The site on this Toprim domain-containing protein from Paenibacillaceae posed a problem of mixed chemistry. Its helices presented arginines and lysines, while its loops carried acidic side chains among prolines and other nonpolar residues. An antibody Fv therefore had to complement both kinds of charge and cover nonpolar surface without burying polar groups unpaired. All structures and binding outcomes described here came from computation, and none was measured.

Target sequence: MPIHVIVEGKNDRSKLRRLLDPEISILCTFGTLNSEKLETLRKRVQDDEVYLFMDNDSSGKRIRAMLRDTFPDAEQIYTRKGYAGVEGTPDEYLVAQLEKAGLEAFIIYPEIF

Starting Fv: VH: QVQLQQSGPRLVRPSQTLSLTCAISGDSVSTRGAAWSWIRQSPSRGLEWLGRTRFKRSWINDYAVSVKSRITVNPDTSRNQFTLQLNSVTPEDTALYYCARFLNILLSFAIWGQGTLVTVSS VL: QSALTQPASVSGSPGQSITISCTGTSSDIGYFDYVSWYQQHPDKAPKVLLYEVDDRPSGVSSRFSGSKSGNTASLTISGLQAEDQADYHCSSFTSNKIYVFGGGTKLTVL

Predicted starting complex, target first:
């Protein structure tokens, strides 16, 4: 069964791509969501497993609320308010959040220093 | 600069095992976010992905269905290389064999070895 | 038979634009957007031109562009030049977690 992680933008996707196996589909909202974008996303995802990994700011909270209405069973993954979104979150924090979400089997762990 | 250097015999008899080696310089075979693959090319079938090895918490291998019963790809961290073993070869396995580095961030095979033309015949 | 279908050959004159298609099943090319294109000159290893449908690695000319609609991906080469004469291969990561290639397209520049 496919697994999707929905993020806000292309830079967030690039950041997570370094940390997740390719079989995890990473989808972007690309700015403001509307009914057309939501329907397109719904048709792409259907009944697949979904994780919402949005920024922990006002924009991200609004996007998350709209996506939660479309994907009520989606798991939530959060950034920390001190970081500049998913893109600006340190790798070790992203890994911890992905582990907390139960995605550890798909993580590409950074080398230990 | 990452480079891949291939070695191995160019003539193999039917029913024997084809063995090739790909030596890596400028990177480690255990680098996270990379996968080390074998791809072959023939006039009749074009490019054909055979399989890969990659390191996460342990070594993980994936193989094409067409060769899954006959193929092994092994990493060698001490020599920083990886190998192809293809058992029970037939003339249909005659091809130009490439090793290649797949990068997760590019989702593509960005670095290729020089190629080894392997002929399977009596 | 290749999992992805490409035209066997295409041709064009210098300065023209050409497009090479790559078609497969939903599971082979429609499931993900992980389509790559490779250029291969005679006696050389393939070189990646595009990845993830339309992304260009550093050093690849903007004359190469890509698109995908449903189960068909396309490579477009604009401003055709003599050095573009080569074989072109598409690839995709499938729903079965393997990589598949197209049969290849020979581009002739007239």
């Amino acid at each position: 069964m496919p697994i999707h992680v929905i993020v806000e933008g292309k830079n967030d996707r690039s950041k997570l791509r370094r940390l997740l196996d390719p079989e995890i589909s990473i989808l972007c909202t690309f700015g403001t969501l509307n009914s057309e974008k939501l329907e397109t996303l719904r048709k792409r995802v259907q009944d697949d497993e979904v994780y919402l990994f949005m920024d922990n700011d006002s924009s991200g909270k609004r996007i998350r609320a709209m996506l939660r209405d479309t994907f009520p069973d989606a798991e939530q993954i959060y950034t920390r308010k001190g970081y500049a979104g998913v893109e600006g979150t340190p790798d070790e924090y992203l890994v911890a959040q992905l582990e907390k979400a139960g995605l550890e089997a798909f993580i590409i762990y950074p080398e230990i220093f | 600069q990452v480079q891949l250097q291939q070695s191995g015999p160019r003539l193999v008899r039917p029913s024997q095992t084809l063995s090739l080696t790909c030596a890596i310089s400028g990177d480690s075979v255990s680098t996270r976010g990379a996968a080390w693959s074998w791809i072959r090319q023939s006039p009749s079938r074009g490019l054909e992905w055979l399989g890969r090895t990659r390191f996460k918490r342990s070594w993980i291998n994936d193989y094409a269905v067409s060769v899954k019963s006959r193929i092994t790809v092994n990493p060698d961290t001490s020599r920083n290389q990886f190998t192809l073993q293809l058992n029970s070869v037939t003339p249909e396995d005659t091809a130009l064999y490439y090793c290649a580095r797949f990068l997760n961030i590019l989702l593509s095979f960005a670095i290729w070895g020089q190629g080894t033309l392997v002929t399977v015949s009596s | 038979q290749s999992a992805l279908t490409q035209p066997a050959s295409v041709s064009g004159s210098p300065g023209q634009s050409i497009t090479i298609s790559c078609t497969g099943t939903s599971s082979d090319i429609g499931y993900f957007d992980y389509v790559s294109w490779y250029q291969q000159h005679p006696d050389k290893a393939p070189k990646v031109l595009l990845y993830e449908v339309d992304d260009r690695p550093s050093g690849v000319s903007s004359r190469f562009s890509g698109s995908k609609s449903g189960n068909t991906a396309s490579l477009t080469i604009s401003g055709l030049q003599a050095e573009d004469q080569a074989d072109y291969h598409c690839s995709s990561f499938t729903s079965n977690k393997i990589y598949v290639f197209g049969g290849g397209t020979k581009l002739t520049v007239l």

Residues are numbered sequentially along each chain, not by an antibody scheme. Binder residues are marked heavy or light, and all others belong to the target. Each mutant was made from and compared with the template, the best design up to that point.

The first mutant carried heavy G33V in CDR-H1, where the glycine only grazed target I108. It was predicted to bind more weakly and was not kept. No reliable pose emerged, so contacts could not explain the loss, although a side chain branched so near the backbone may have fitted the loop poorly.

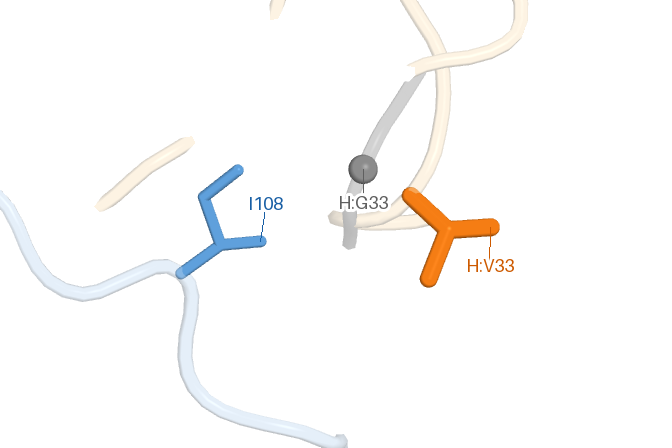
Heavy G33V beside target I108, with the old side chain in gray, the new one in orange and target residues in blue. In every panel, a dashed line is a polar contact in that particular model; the text goes by what most predictions agree on, which may be fewer bonds.

Light Y31N replaced a CDR-L1 tyrosine that rested on target P2 and hydrogen-bonded through its backbone to R44. Computed binding went down, and the starting design remained the template. The mutant could not be placed with confidence, but asparagine may have been too short to reach much of the target from this position.

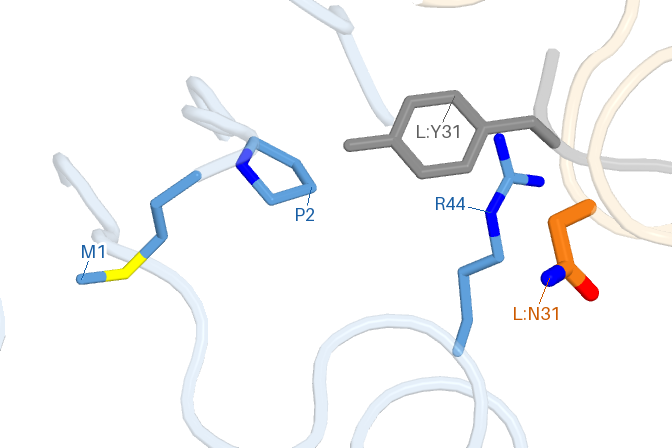
Light Y31N, laid onto the earlier design's pose, with target M1, P2 and R44.

Heavy K56I + light Y31R changed the same tyrosine together with a CDR-H2 lysine, which lay against target D21, formed a salt bridge with it and hydrogen-bonded to the backbone of A105. This mutant was predicted to bind far more tightly and became the template. Light R31 kept the backbone hydrogen bond to R44, added hydrogen bonds to the backbones of R44 and V45, packed against R44 and Q46, and formed a salt bridge with D48. Heavy I56 only brushed D21, A105 and I107. Elsewhere, light F32 moved from E23 onto P2, H4 and S25, heavy N104 lost its hydrogen bond to the L20 backbone, and light Y34 stopped packing against P22. Arginine's length and multiple hydrogen-bond donors plausibly suited a patch of backbone carbonyls beside a carboxylate, but this mutant alone could not apportion the gain between the edits.

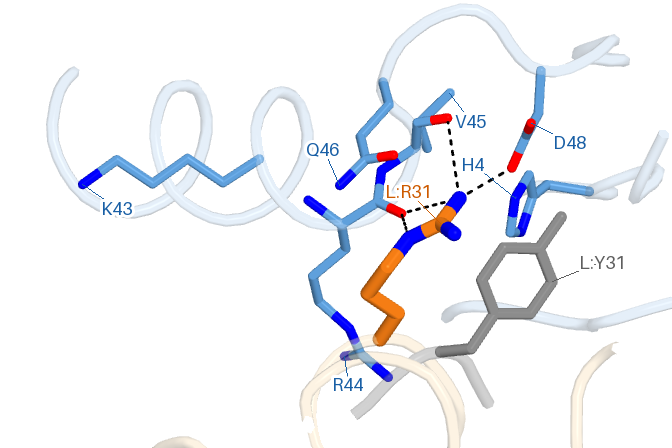
Light Y31R, with the old binder laid onto the new pose, among target H4, K43, R44, V45, Q46 and D48.

Heavy I56K + light D55E put lysine back in place of the loosely contacting isoleucine and lengthened a CDR-L2 aspartate that paired with target K10 and R13. Computed binding was essentially unchanged, and the template stood. Heavy K56 recovered its contacts with D21 and A105, light E55 paired with R13 alone, and heavy N104 gained contact with I108. Unless the two edits offset each other, heavy position 56 mattered little, which pointed to light R31 as the likelier source of the earlier gain.

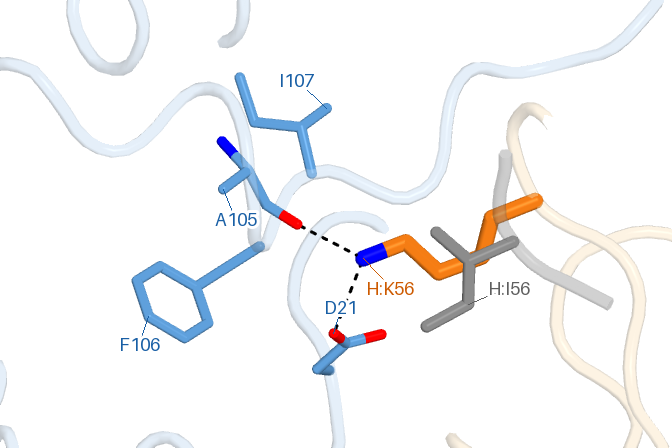
Heavy I56K with target D21, A105, F106 and I107.

Heavy I105Y enlarged a CDR-H3 residue that lay against target R18. The mutant was about level with the template by the score and was not adopted. The tyrosine also rested on R18, and heavy N104 again picked up I108. Either an aliphatic or an aromatic side chain seemed adequate to cover this arginine.

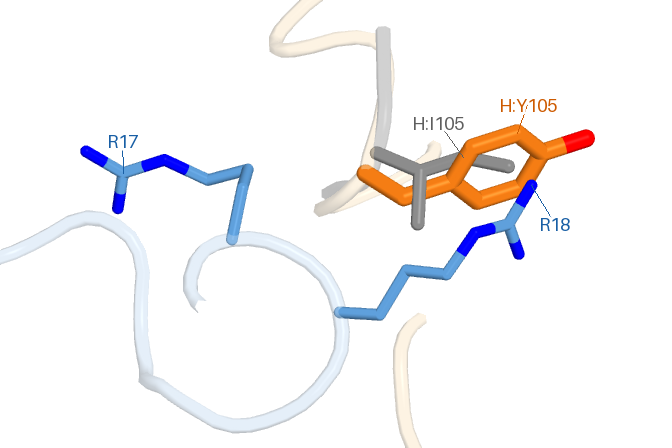
Heavy I105Y with target R17 and R18.

Light R31F exchanged the arginine that engaged target R44, V45, Q46 and D48 for a nonpolar ring. The edit was predicted to destabilize the complex severely and was discarded. No dependable pose was obtained. Phenylalanine can neither donate side-chain hydrogen bonds nor pair with D48, so the result suggested that bulk could not substitute for arginine's polar interactions.

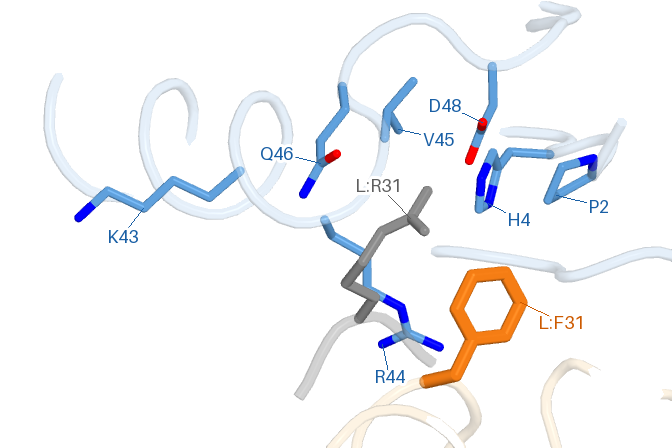
Light R31F with target P2, H4, K43, R44, V45, Q46 and D48.

Heavy F102V shortened a CDR-H3 residue that made only glancing contact with target P22. This mutant was expected to be a much weaker binder and was dropped. Its placement was uncertain, and so slight an original contact did not account for the size of the loss. The ring may have supported the shape of CDR-H3.

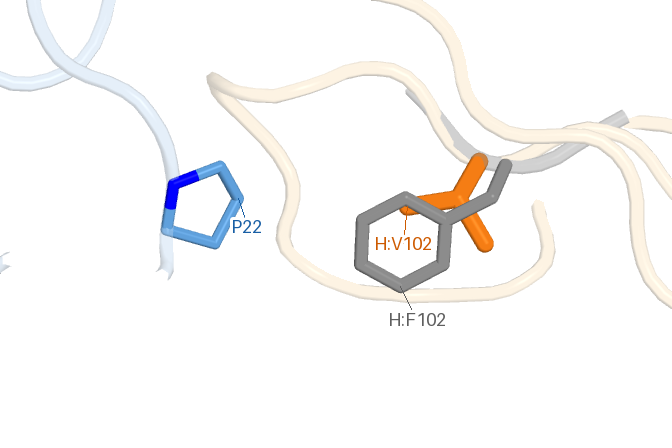
Heavy F102V beside target P22.

Light R31N + light F93Q replaced both the arginine that reached target R44, V45, Q46 and D48 and a CDR-L3 phenylalanine that lay on E23. The pair was inferior by the score, leaving the template unchanged. Light N31 retained only packing against R44, while light Q93 traded the E23 contact for a hydrogen bond to the P22 backbone. Loss of the arginine's polar network was a likely contributor, though the two effects were not separated.

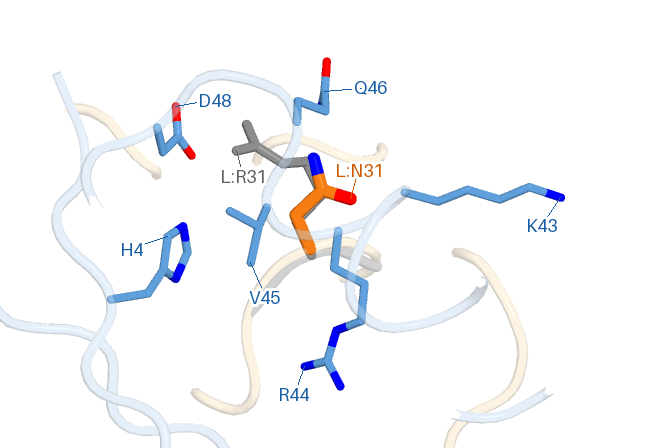
Light R31N with target H4, K43, R44, V45, Q46 and D48.

Light D33W put tryptophan in place of a CDR-L1 aspartate that formed a salt bridge with target R44. Computed binding fell sharply, and the aspartate was retained. The indole lay against R44, but the salt bridge was gone, as was the backbone hydrogen bond from light R31 to R44. Target R13 also lost its packing with light E52 and its salt bridge with light D55. Covering R44 apparently did not make up for pairing with its charge, and the large ring may have shifted the neighboring loops.

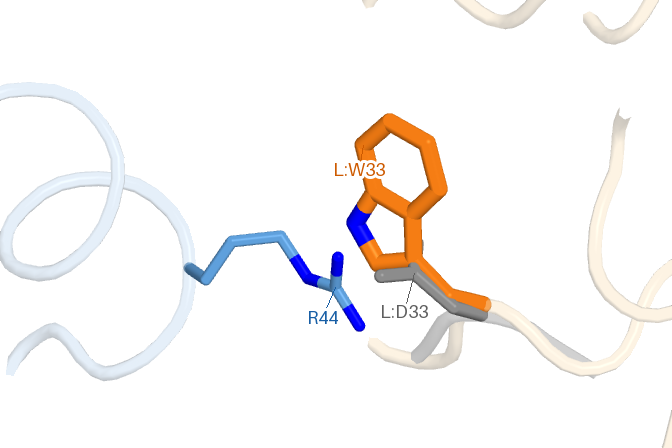
Light D33W, with the old binder laid onto the new pose, beside target R44.

Light F32V altered the CDR-L1 residue whose ring spanned target P2, H4 and S25. The mutant was predicted to bind far more weakly and was set aside. It yielded no trustworthy pose, but valine was probably too small to cover these residues at once.

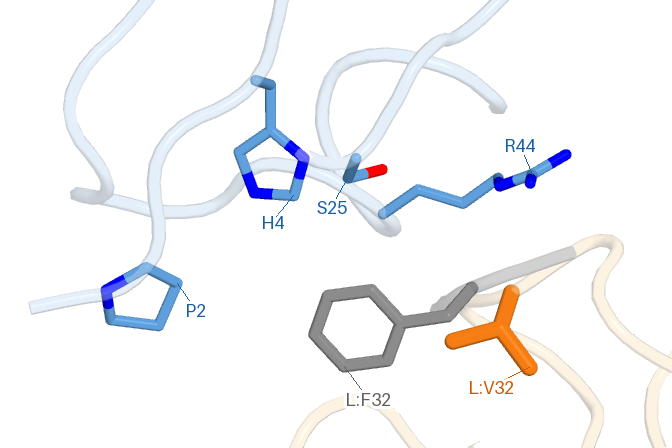
Light F32V with target P2, H4, S25 and R44.

Heavy G33Y returned to the CDR-H1 glycine that scarcely reached target I108. The edit was predicted to stabilize the complex and was carried into the template. The tyrosine packed against I108, presumably burying nonpolar surface that glycine had left exposed. Valine had been unfavorable here, albeit in the starting design, so the benefit seemed to depend on the ring's reach or shape more than on hydrophobicity alone.

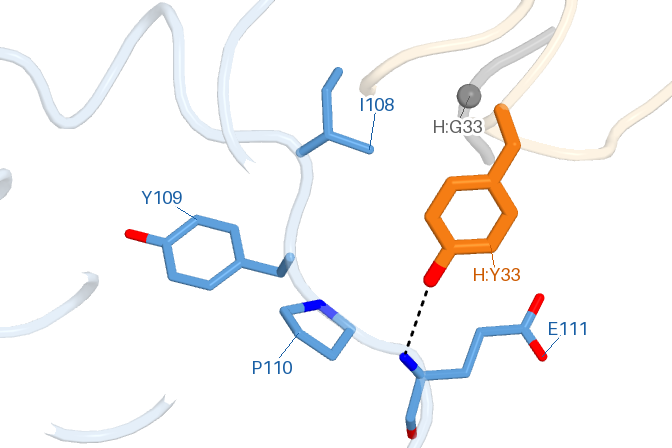
Heavy G33Y with target I108, Y109, P110 and E111.

Heavy I105R + light R31F changed the isoleucine resting on target R18 and the arginine engaging R44, Q46 and D48. The mutant was far inferior to the new template by the score and was rejected. No binding geometry could be assigned with confidence. Light R31F had been very costly alone and could have explained the result. Heavy R105 might also have been repelled by R18, but its own effect was unresolved.

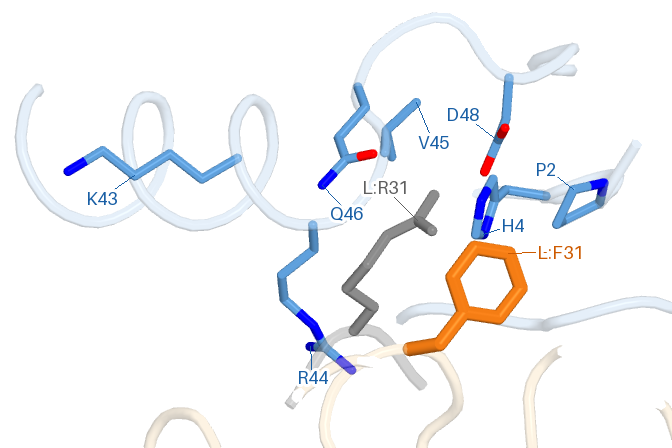
Light R31F, laid onto the earlier design's pose, with target P2, H4, K43, R44, V45, Q46 and D48.

Heavy L107E + light D33E introduced glutamate at a CDR-H3 leucine that contacted target R17 and P22, and at the aspartate paired with R44. Computed binding went down steeply, so neither edit was kept. The pose was too uncertain to interpret. A carboxylate against P22 may have been costly to desolvate despite the nearby R17, or the longer acid may have misaligned the R44 salt bridge.

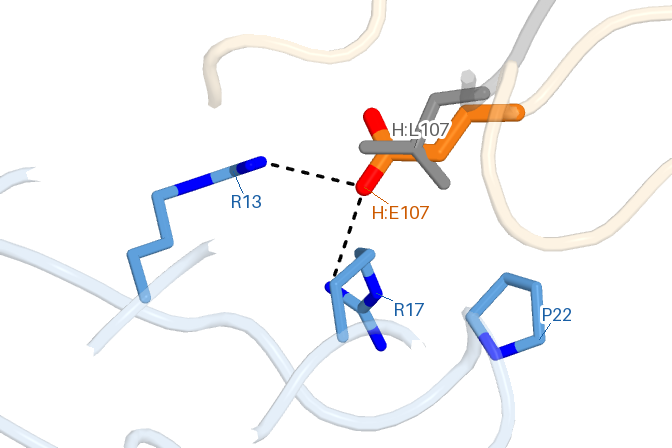
Heavy L107E with target R13, R17 and P22.

Light S95V changed a CDR-L3 serine that had no persistent contact with the target. The mutant was expected to be a weaker binder, and the serine stayed. The valine reached P2 and light Y34 gained a hydrogen bond to R17, so the contacts did not explain the decline.

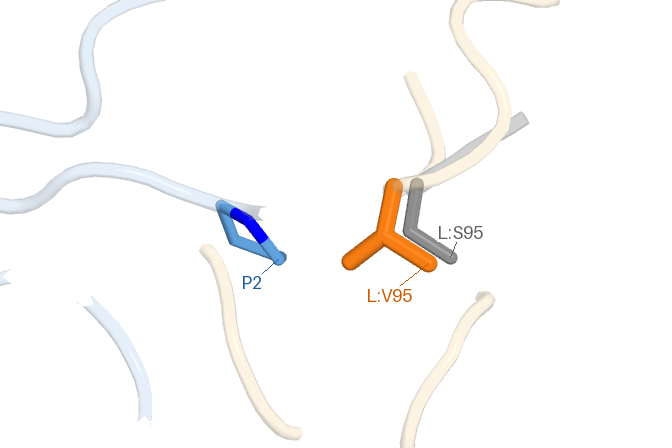
Light S95V beside target P2.

The best design overall was heavy G33Y + heavy K56I + light Y31R. It was predicted to bind far more tightly than the starting Fv, and its interface was modelled with confidence.

Final Fv: VH: QVQLQQSGPRLVRPSQTLSLTCAISGDSVSTRYAAWSWIRQSPSRGLEWLGRTRFIRSWINDYAVSVKSRITVNPDTSRNQFTLQLNSVTPEDTALYYCARFLNILLSFAIWGQGTLVTVSS VL: QSALTQPASVSGSPGQSITISCTGTSSDIGRFDYVSWYQQHPDKAPKVLLYEVDDRPSGVSSRFSGSKSGNTASLTISGLQAEDQADYHCSSFTSNKIYVFGGGTKLTVL

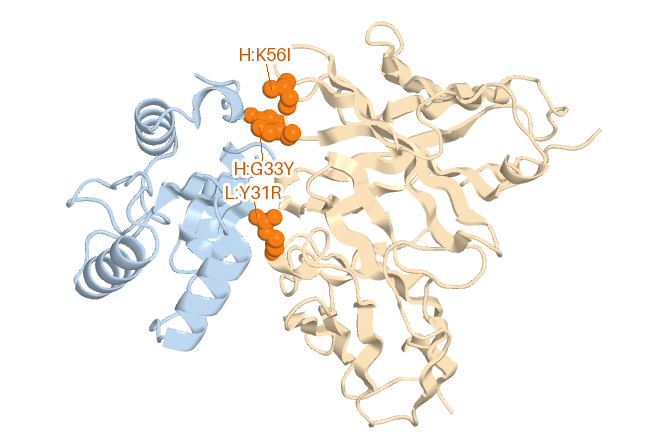
The whole final complex, with the target in pale blue, the binder in pale orange and the side chains that differ from the start as orange spheres.

Against this target, the predictions favored a CDR-L1 with three distinct chemistries side by side: arginine at light 31 for D48 and the R44 backbone, an aromatic ring at light 32 over P2, H4 and S25, and aspartate at light 33 for the charge of R44. In the heavy chain they favored tyrosine at 33 against I108 and phenylalanine at 102 near P22, with nonpolar cover for R18 from heavy 105 and for R17 and P22 from heavy 107. Largely untested polar contacts completed the modelled interface. Light E52, D54 and D55 faced the basic cluster of K10, R13 and R17, heavy R54 paired with D21, light K97 paired with E23, and light Y34 hydrogen-bonded to the backbone from P22 to S25.

Heavy 105 accepted isoleucine or tyrosine, and heavy 56 appeared to accept isoleucine or lysine. The predictions disfavored asparagine or phenylalanine at light 31, tryptophan at light 33, and glutamates introduced together at heavy 107 and light 33. They also argued against valine, whether it replaced the rings at light 32 and heavy 102 or the small residues at heavy 33 and light 95.